# Shaping a minibinder for dihydrofolate reductase

The starting design is a helical minibinder of 76 residues with no confidently predicted position on its target, a dihydrofolate reductase from Bacillota. Every structure and binding outcome here comes from computational prediction, and none has been measured.

The target: MDRKVILYIAMSIDGFIARKNGDVDWLEGDGSDEKADMGYEDFYEDIDTVIMGRTTYEQILTFGEYPYKGSKGYVYTSKDTDNNEDVVFTKEKPEELIDRLKKNDGKNIWVVGGSLIIDEFIKKNLIDEYVISIIPTILGDGIPLFRGNDSQMEFKLDKHEMVNGIVLLYYSKRINNK

The starting design: HEEESSREELARLRRLLLEARNSPNPREWFREHRREFIELLRRMRRSGHFRDITAIQIIMIAVMLDYFFRRMPRDQ

Backbone model:
Amino acid sequence: MDRKVILYIAMSIDGFIARKNGDVDWLEGDGSDEKADMGYEDFYEDIDTVIMGRTTYEQILTFGEYPYKGSKGYVYTSKDTDNNEDVVFTKEKPEELIDRLKKNDGKNIWVVGGSLIIDEFIKKNLIDEYVISIIPTILGDGIPLFRGNDSQMEFKLDKHEMVNGIVLLYYSKRINNK
Amino acid sequence: HEEESSREELARLRRLLLEARNSPNPREWFREHRREFIELLRRMRRSGHFRDITAIQIIMIAVMLDYFFRRMPRDQ
């Protein structure tokens, strides 16, 4: 089974994931379709591994119980930290981790965040599928999803959906980039 | 007071998230309580409790669109 590394995230029409001050008050549909299903549950059913930074992990725990039970968790940290039942703390280079995970059978791998981990995975070309929700807002400025250090990348649109004025785009990489 | 206020804000955030999760219609519940939720997050960010927006973004999207809290036919 070919495992995919997936980025699942929302951004404004003009490419920002938050305001400069970190506010996400703009994450809102246009109110046109209250009943549509975004498909998050179907997405997560195909996930057996999550990857995140230590700050993301700690902040997720402030919301309540660890939400990714049933998946293997990897948390990047420079600190020596004992693993627990939910996660393995790691300093492994991302490309080495992904290579090791892809050598085994399994479901897909979700890169949860934060923004620095996402940026590193993008720059190292480790993301196989981009699932991007376009929020119907132009922010004008903010924290970009794409920070401009990457080579040109080309994609194939696999699927799109629309929920409450939000467009979900499912992109996979094209292998022949010329 | 500041430490006590910060603990109360975290507890209130957790209660709001649990209320949304347990609502029969989390998207409508969130729409009705969106202003309160956003203002709480702003206060907590100003005090330095939240530094990673991707965790917040995932929760916001799930609550806003209710797909994170929707009862799944496949789970029944």
């Amino acid at each position: 089974m070919d495992r995919k590394v997936i980025l699942y995230i929302a951004m404004s029409i003009d490419g920002f994931i938050a305001r400069k001050n970190g506010d996400v008050d703009w994450l809102e549909g246009d109110g046109s379709d209250e009943k549509a299903d975004m498909g998050y549950e179907d997405f997560y059913e195909d996930i057996d591994t999550v990857i995140m930074g230590r700050t993301t992990y700690e902040q997720i725990l402030t919301f309540g119980e660890y939400p990714y039970k049933g998946s293997k968790g990897y948390v990047y940290t420079s600190k020596d930290t004992d693993n627990n039942e939910d996660v393995v703390f790691t300093k492994e280079k991302p490309e080495e981790l992904i290579d090791r995970l892809k050598k085994n059978d399994g479901k897909n791998i979700w890169v949860v965040g934060g923004s620095l981990i996402i940026d590193e995975f993008i720059k190292k070309n480790l993301i196989d599928e981009y699932v991007i929700s376009i929020i119907p807002t132009i922010l004008g400025d903010g924290i970009p999803l794409f920070r401009g250090n990457d080579s040109q990348m080309e994609f194939k649109l696999d699927k799109h959906e629309m929920v409450n004025g939000i467009v979900l785009l499912y992109y996979s990489k094209r292998i022949n980039n010329k | 007071h500041e430490e006590e206020s910060s603990r109360e804000e975290l507890a209130r955030l957790r209660r709001l998230l649990l209320e949304a999760r347990n609502s029969p219609n989390p998207r409508e519940w969130f729409r009705e309580h969106r202003r309160e939720f956003i203002e709480l997050l702003r206060r907590m960010r100003r005090s330095g409790h939240f530094r990673d927006i991707t965790a917040i973004q995932i929760i916001m999207i799930a609550v806003m669109l209710d797909y994170f809290f929707r009862r799944m036919p496949r789970d029944q």

Each candidate makes one or more replacements in the parent sequence, the best binder up to that point, and is compared with it.

1. What does serine in place of Leu65 do? It is predicted to boost binding, and the candidate becomes the parent sequence. The binder now takes a confident position, with this loop residue just brushing the target's Asp37, Tyr40 and Glu41. A small polar side chain may suit that acidic patch better than an oily one, though such light contact explains little.

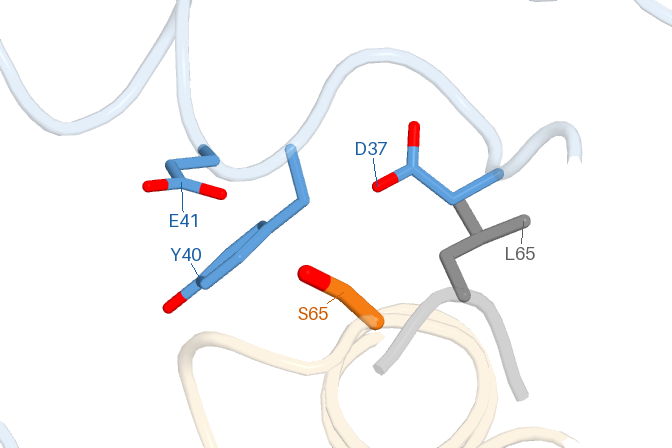
Serine in place of Leu65 near the target's Asp37, Tyr40 and Glu41, with the old side chain overlaid in gray, the new one orange and target residues blue. Only one of the repeated predictions is pictured each time, with dashes for its possible hydrogen bonds; the text goes by what most predictions agree on, which may be fewer bonds.

2. How does lysine in place of Phe68 fare? It ranks far worse and is dropped. Phe68, in the fourth helix, has no steady contact with the target, yet the lysine version cannot be placed reliably. The interface offers no explanation; perhaps the ring supports the binder's own fold.

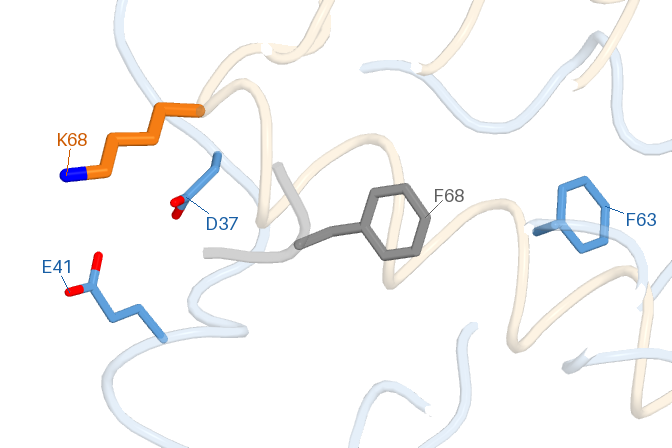
Lysine in place of Phe68, overlaid near the target's Asp37, Glu41 and Phe63.

3. What about lysine in place of Arg14? The two rank about level, so the parent sequence stays. From the first helix, arginine grazes the target's Thr62, Phe63 and Gly64, while lysine makes no lasting contact. The binder's Gln76 also loses a hydrogen bond to the backbone of target Glu65. Neither contact seems to matter much here.

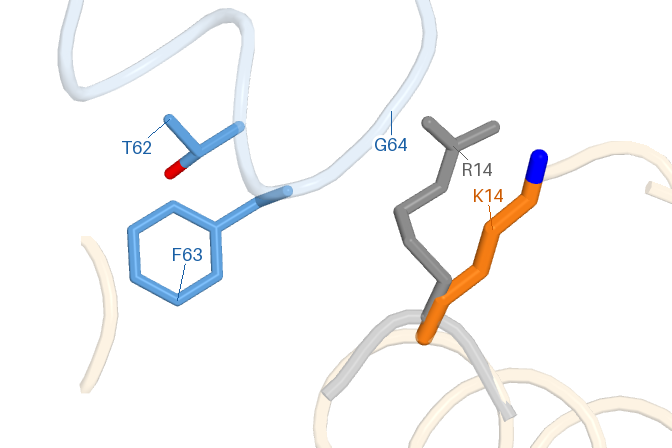
Lysine in place of Arg14 near the target's Thr62, Phe63 and Gly64.

4. What comes of tyrosine in place of Arg31, histidine in place of Ser65, isoleucine in place of Met72 and alanine in place of Gln76? Together they score far below the parent sequence and are discarded. The binder's position becomes uncertain. Arg31, in the second helix, normally lies against the target's Glu34 and bonds to its backbone. Losing that positive charge or crowding position 65 could be costly, but no single replacement can be blamed.

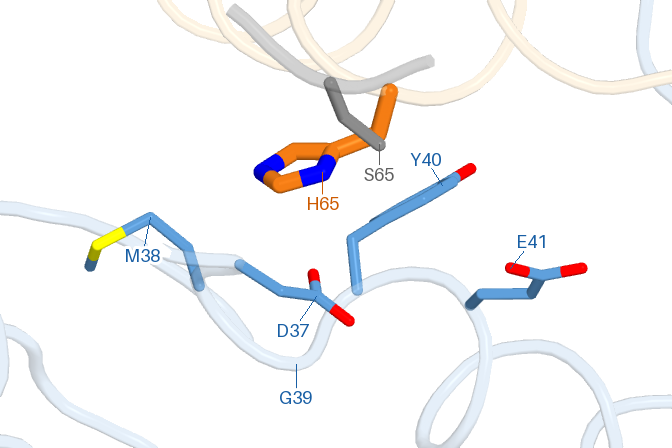
Histidine in place of Ser65 near the target's Asp37, Tyr40 and Glu41.

5. What happens with asparagine in place of Arg45? The candidate is predicted to bind worse and is set aside. Arginine reaches from the second helix to hydrogen-bond with the backbone of target Asn21 and rest against Gly22. With asparagine the binder has no dependable placement, possibly because the shorter, neutral side chain cannot span the gap.

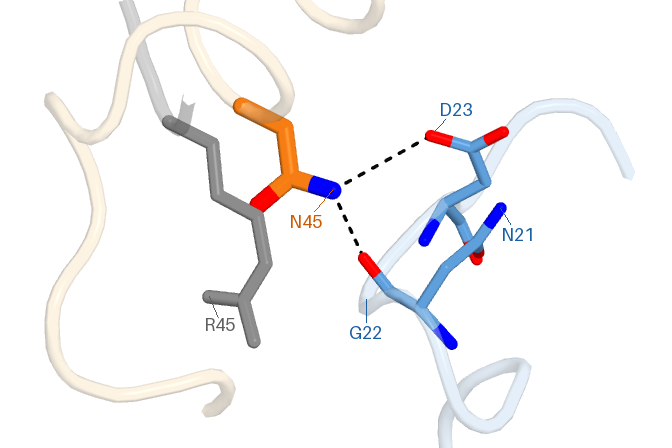
Asparagine in place of Arg45 near the target's Asn21, Gly22 and Asp23.

6. Does valine in place of Ile53 change anything? The ranking hardly moves, and isoleucine stays. At the start of the third helix, valine keeps the contacts with the target's Ala18 and Gly22 and adds Ile17 and Ile143. The binder's Asp52 gains a hydrogen bond to target Ser115, while neighbouring Thr54 loses its bond to that residue's backbone. The gains and losses may cancel.

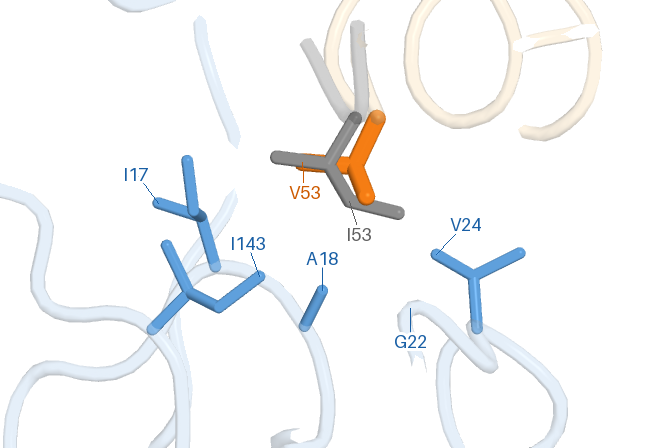
Valine in place of Ile53 among the target's Ile17, Ala18, Gly22 and Ile143.

7. How about lysine in place of Leu13, asparagine in place of Arg14, phenylalanine in place of Ile61 and histidine in place of Tyr67? This set ranks worse and is not kept. No clear binding arrangement emerges. In the parent sequence, Leu13 touches the target's Phe63, Ile61 meets its Tyr8 and Met38, and Tyr67 lies along its Tyr40, Glu41 and Tyr44. Added polarity or bulk could disturb any of these largely hydrophobic contacts.

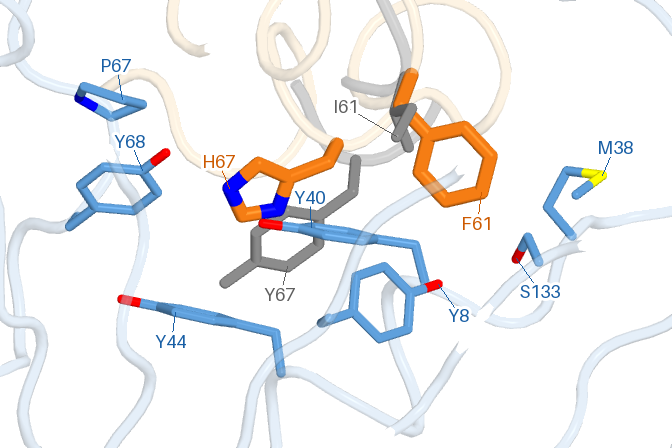
Histidine in place of Tyr67 and phenylalanine in place of Ile61, with the target's Tyr8, Met38, Tyr40 and Tyr44.

8. Where does phenylalanine in place of Tyr67 lead? It scores about the same, leaving the parent sequence unchanged. The ring still sits against the target's Tyr40, Glu41 and Tyr44, and now reaches its Tyr68 too. Tyrosine's hydroxyl therefore looks dispensable at this fourth-helix position.

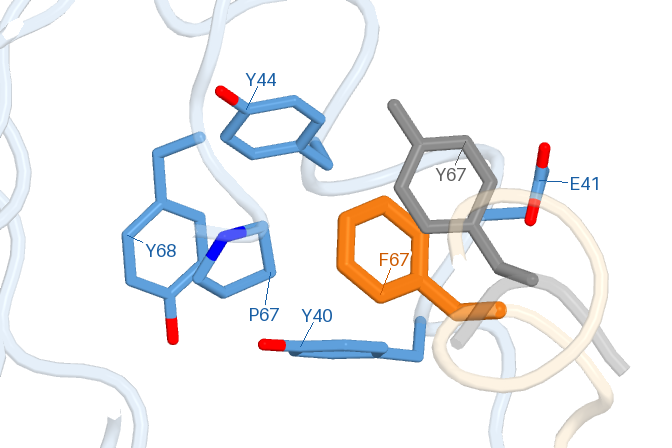
Phenylalanine in place of Tyr67 beside the target's Tyr40, Glu41, Tyr44 and Tyr68.

9. What is the effect of phenylalanine in place of Thr54? Predicted binding is essentially unchanged, so threonine remains. The ring gives up a hydrogen bond to the backbone of target Ser115 but spreads onto the target's Leu7, Ile9, Ile17, Gly113 and Gly114. This third-helix position appears to have room for bulk, with no net reward for filling it.

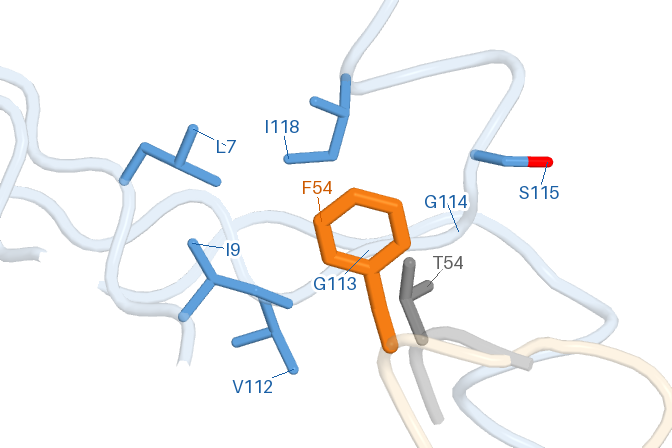
Phenylalanine in place of Thr54 among the target's Leu7, Ile9, Gly113, Gly114 and Ser115.

10. What follows from aspartate in place of Arg34? It is predicted to diminish binding sharply and goes no further. Arg34, on the second helix, forms a salt bridge with the target's Glu28 and hydrogen bonds to the backbone of its Asp25 and Leu27. Aspartate cannot donate those bonds and probably repels this acidic loop; the model no longer settles on a placement.

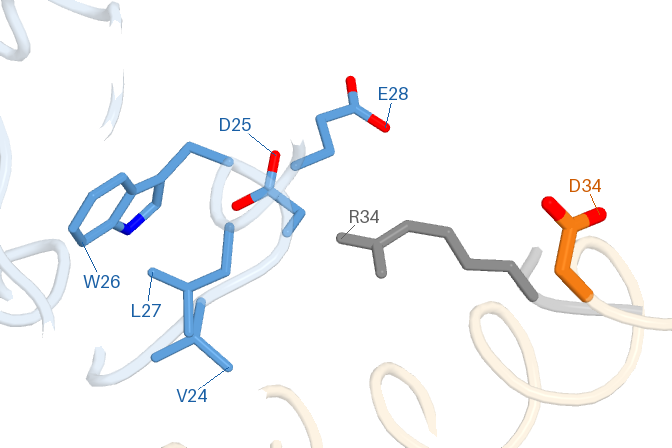
Aspartate in place of Arg34 near the target's Asp25, Leu27 and Glu28.

11. How does histidine in place of Arg70 compare? It ranks alongside the parent sequence, which is retained. Arginine's salt bridge from the fourth helix to the target's Glu41 disappears, and histidine finds no steady partner. Evidently this charge pair contributes little to the prediction.

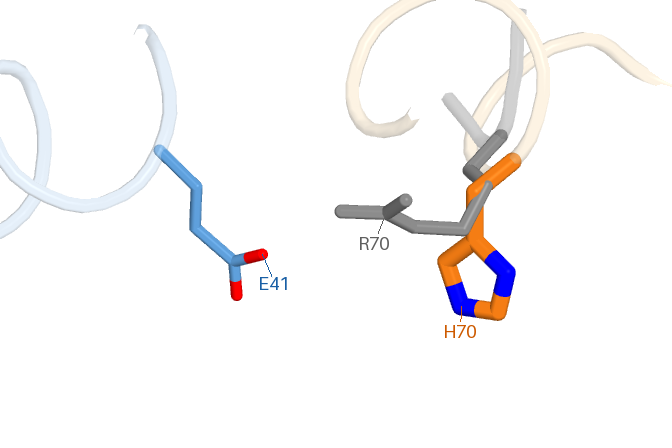
Histidine in place of Arg70 near the target's Glu41.

12. What does lysine in place of Ile38 bring? The candidate scores far below the parent sequence and is abandoned. Isoleucine, on the second helix, rests against the target's Asp25. Lysine might seem a natural partner for that acid, yet the binder's position becomes unresolved. A compact hydrophobic side chain may be needed for the fit or for the binder's fold.

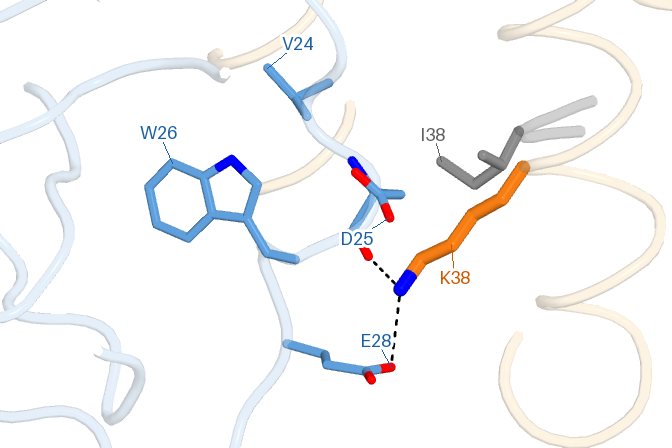
Lysine in place of Ile38 near the target's Val24, Asp25 and Glu28.

13. What about leucine in place of Ile56? This candidate is predicted to bind better and becomes the parent sequence. Both side chains touch the target's Val24 from the third helix, so the direct contact does not explain it. Elsewhere, the binder's Arg14 bonds to the backbone of target Leu61, Arg42 meets target Asp25 and Ile53 reaches target Ile17, while Thr54 and Ile58 lose some packing. Leucine, generally more comfortable in a helix, may subtly reseat the binder.

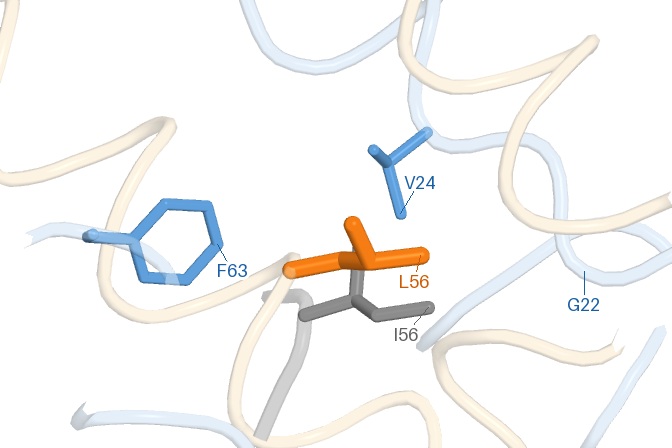
Leucine in place of Ile56 near the target's Gly22, Val24 and Phe63.

14. How does tryptophan in place of Arg27 turn out? It ranks far worse, and arginine is kept. Arg27, in the second helix, hydrogen-bonds to the backbone of the target's Lys35 and Ala36 and lies against Asp37. With tryptophan the docking is uncertain, plausibly because a rigid, neutral ring cannot match arginine's charge and multiple donors.

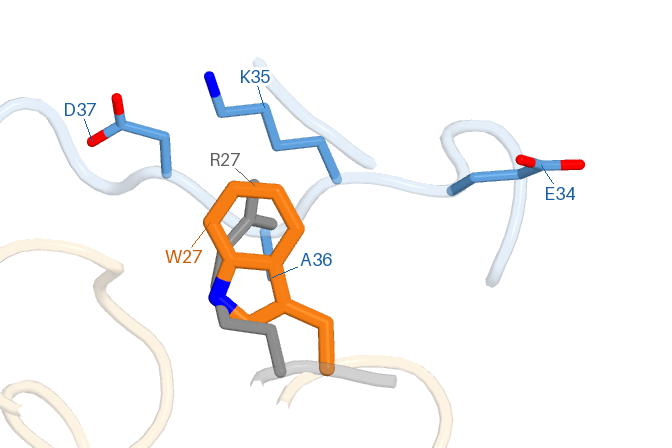
Tryptophan in place of Arg27 near the target's Lys35, Ala36 and Asp37.

15. What happens with leucine in place of Asp52? Predicted binding falls steeply, so the parent sequence stands. Asp52, in the loop before the third helix, hydrogen-bonds to the target's Ser115 and, through its own backbone, to Gln59. The leucine version has no trustworthy placement. Its side chain cannot form hydrogen bonds, and it may also remove a stabilizing cap from the helix.

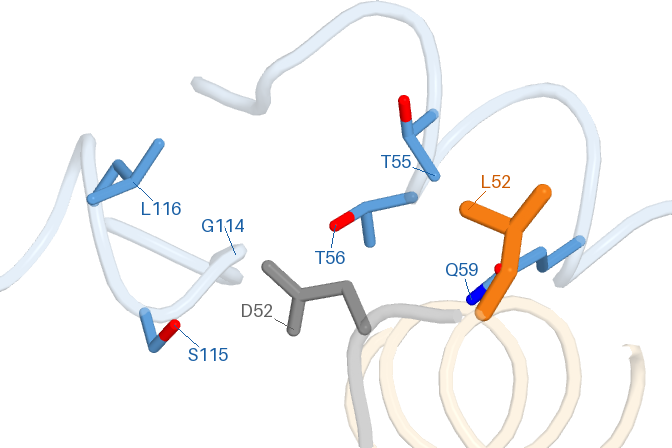
Leucine in place of Asp52, overlaid near the target's Gln59, Gly114 and Ser115.

16. What results from valine in place of Ile53, isoleucine in place of Leu56, glycine in place of Ser65 and methionine in place of Asp66? The combination is predicted to bind far worse and is left behind. The binder cannot be positioned with confidence. Valine alone was neutral earlier, while isoleucine reverses an earlier gain. Methionine removes a like-charge pairing with the target's Asp37, and glycine may loosen the loop, but their separate effects are unknown.

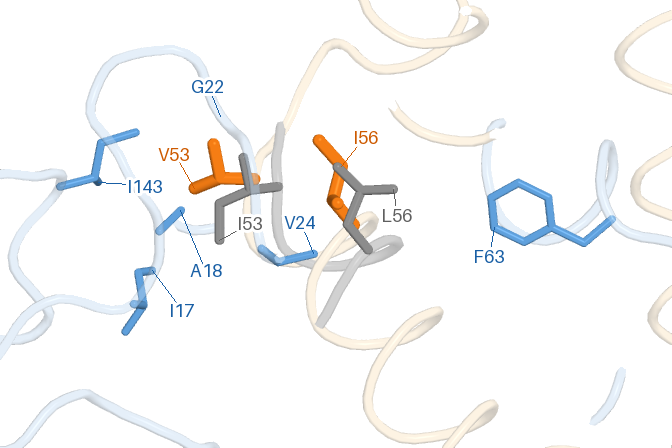
Valine in place of Ile53 and isoleucine in place of Leu56, with the target's Ile17, Ala18, Gly22 and Val24.

17. What comes of leucine in place of Phe50, proline in place of Ile53, asparagine in place of Gln57 and leucine in place of Ile61? The candidate scores above the parent sequence and is adopted. The binder's Leu61 nestles against the target's Tyr8, Ile9, Ala10 and Leu27, where isoleucine only skimmed Tyr8 and Ala10. Asn57 preserves glutamine's hydrogen bonds to the backbone of target Ala10 and Ile17. Leu50 keeps target Gln59 but loses Phe63, and Pro53 trades the target's Ile17, Ala18 and Gly22 for Ile143. Closer packing or a proline-stiffened helix start could help, but the credit belongs to the group.

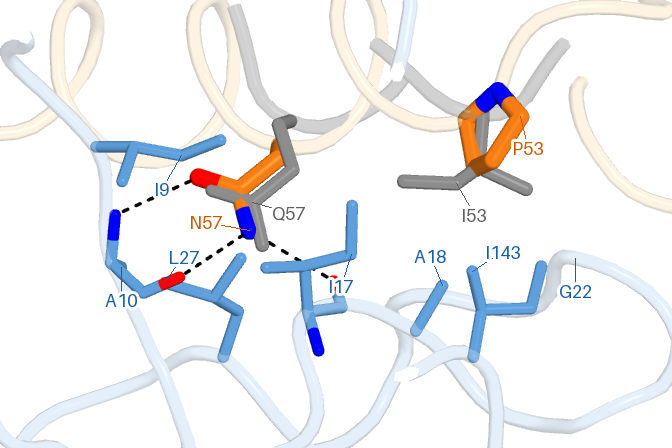
Asparagine in place of Gln57 and proline in place of Ile53, with the target's Ile9, Ala10, Ile17, Leu27 and Ile143.

That candidate is the best overall. It ranks far better than the start and has a confidently predicted interface, carrying Leu50, Pro53, Leu56, Asn57, Leu61 and Ser65.

The final design: HEEESSREELARLRRLLLEARNSPNPREWFREHRREFIELLRRMRRSGHLRDPTALNIIMLAVMSDYFFRRMPRDQ

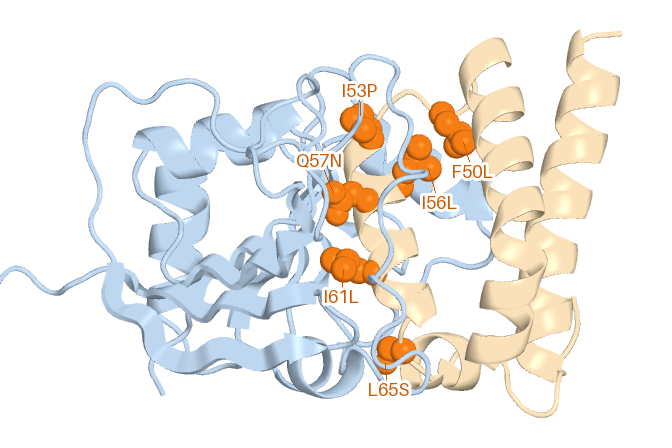
The final complex, with the target pale blue, the binder pale orange and side chains that differ from the start as orange spheres.

The predictions favor a largely hydrophobic third helix. The binder's Leu56, Met60, Leu61 and Met64 cover target residues including Tyr8, Ile9, Val24, Leu27, Met38 and Phe63, while the amide of Asn57 bonds to the target's backbone. Around this core, the favored designs have a small polar residue at binder position 65, aspartate at 52 and an aromatic ring at 67.

They also favor arginines along the second helix, facing the target's acidic loops. In the final model, the binder's Arg27 pairs with target Asp37, Arg31 with Glu34, Arg34 with Glu28, Arg45 with Asp23, and Arg42 with both Asp23 and Asp25. Single replacements support the importance of positions 27, 34 and 45, where arginine also bonds to the target's backbone. Binder positions 14, 53, 54 and 70 look more forgiving.

The changes to avoid, by these predictions, are removing those backbone-binding arginines, making binder position 52 hydrophobic, and putting lysine at 38 or 68, however inviting the target's negative charge may look.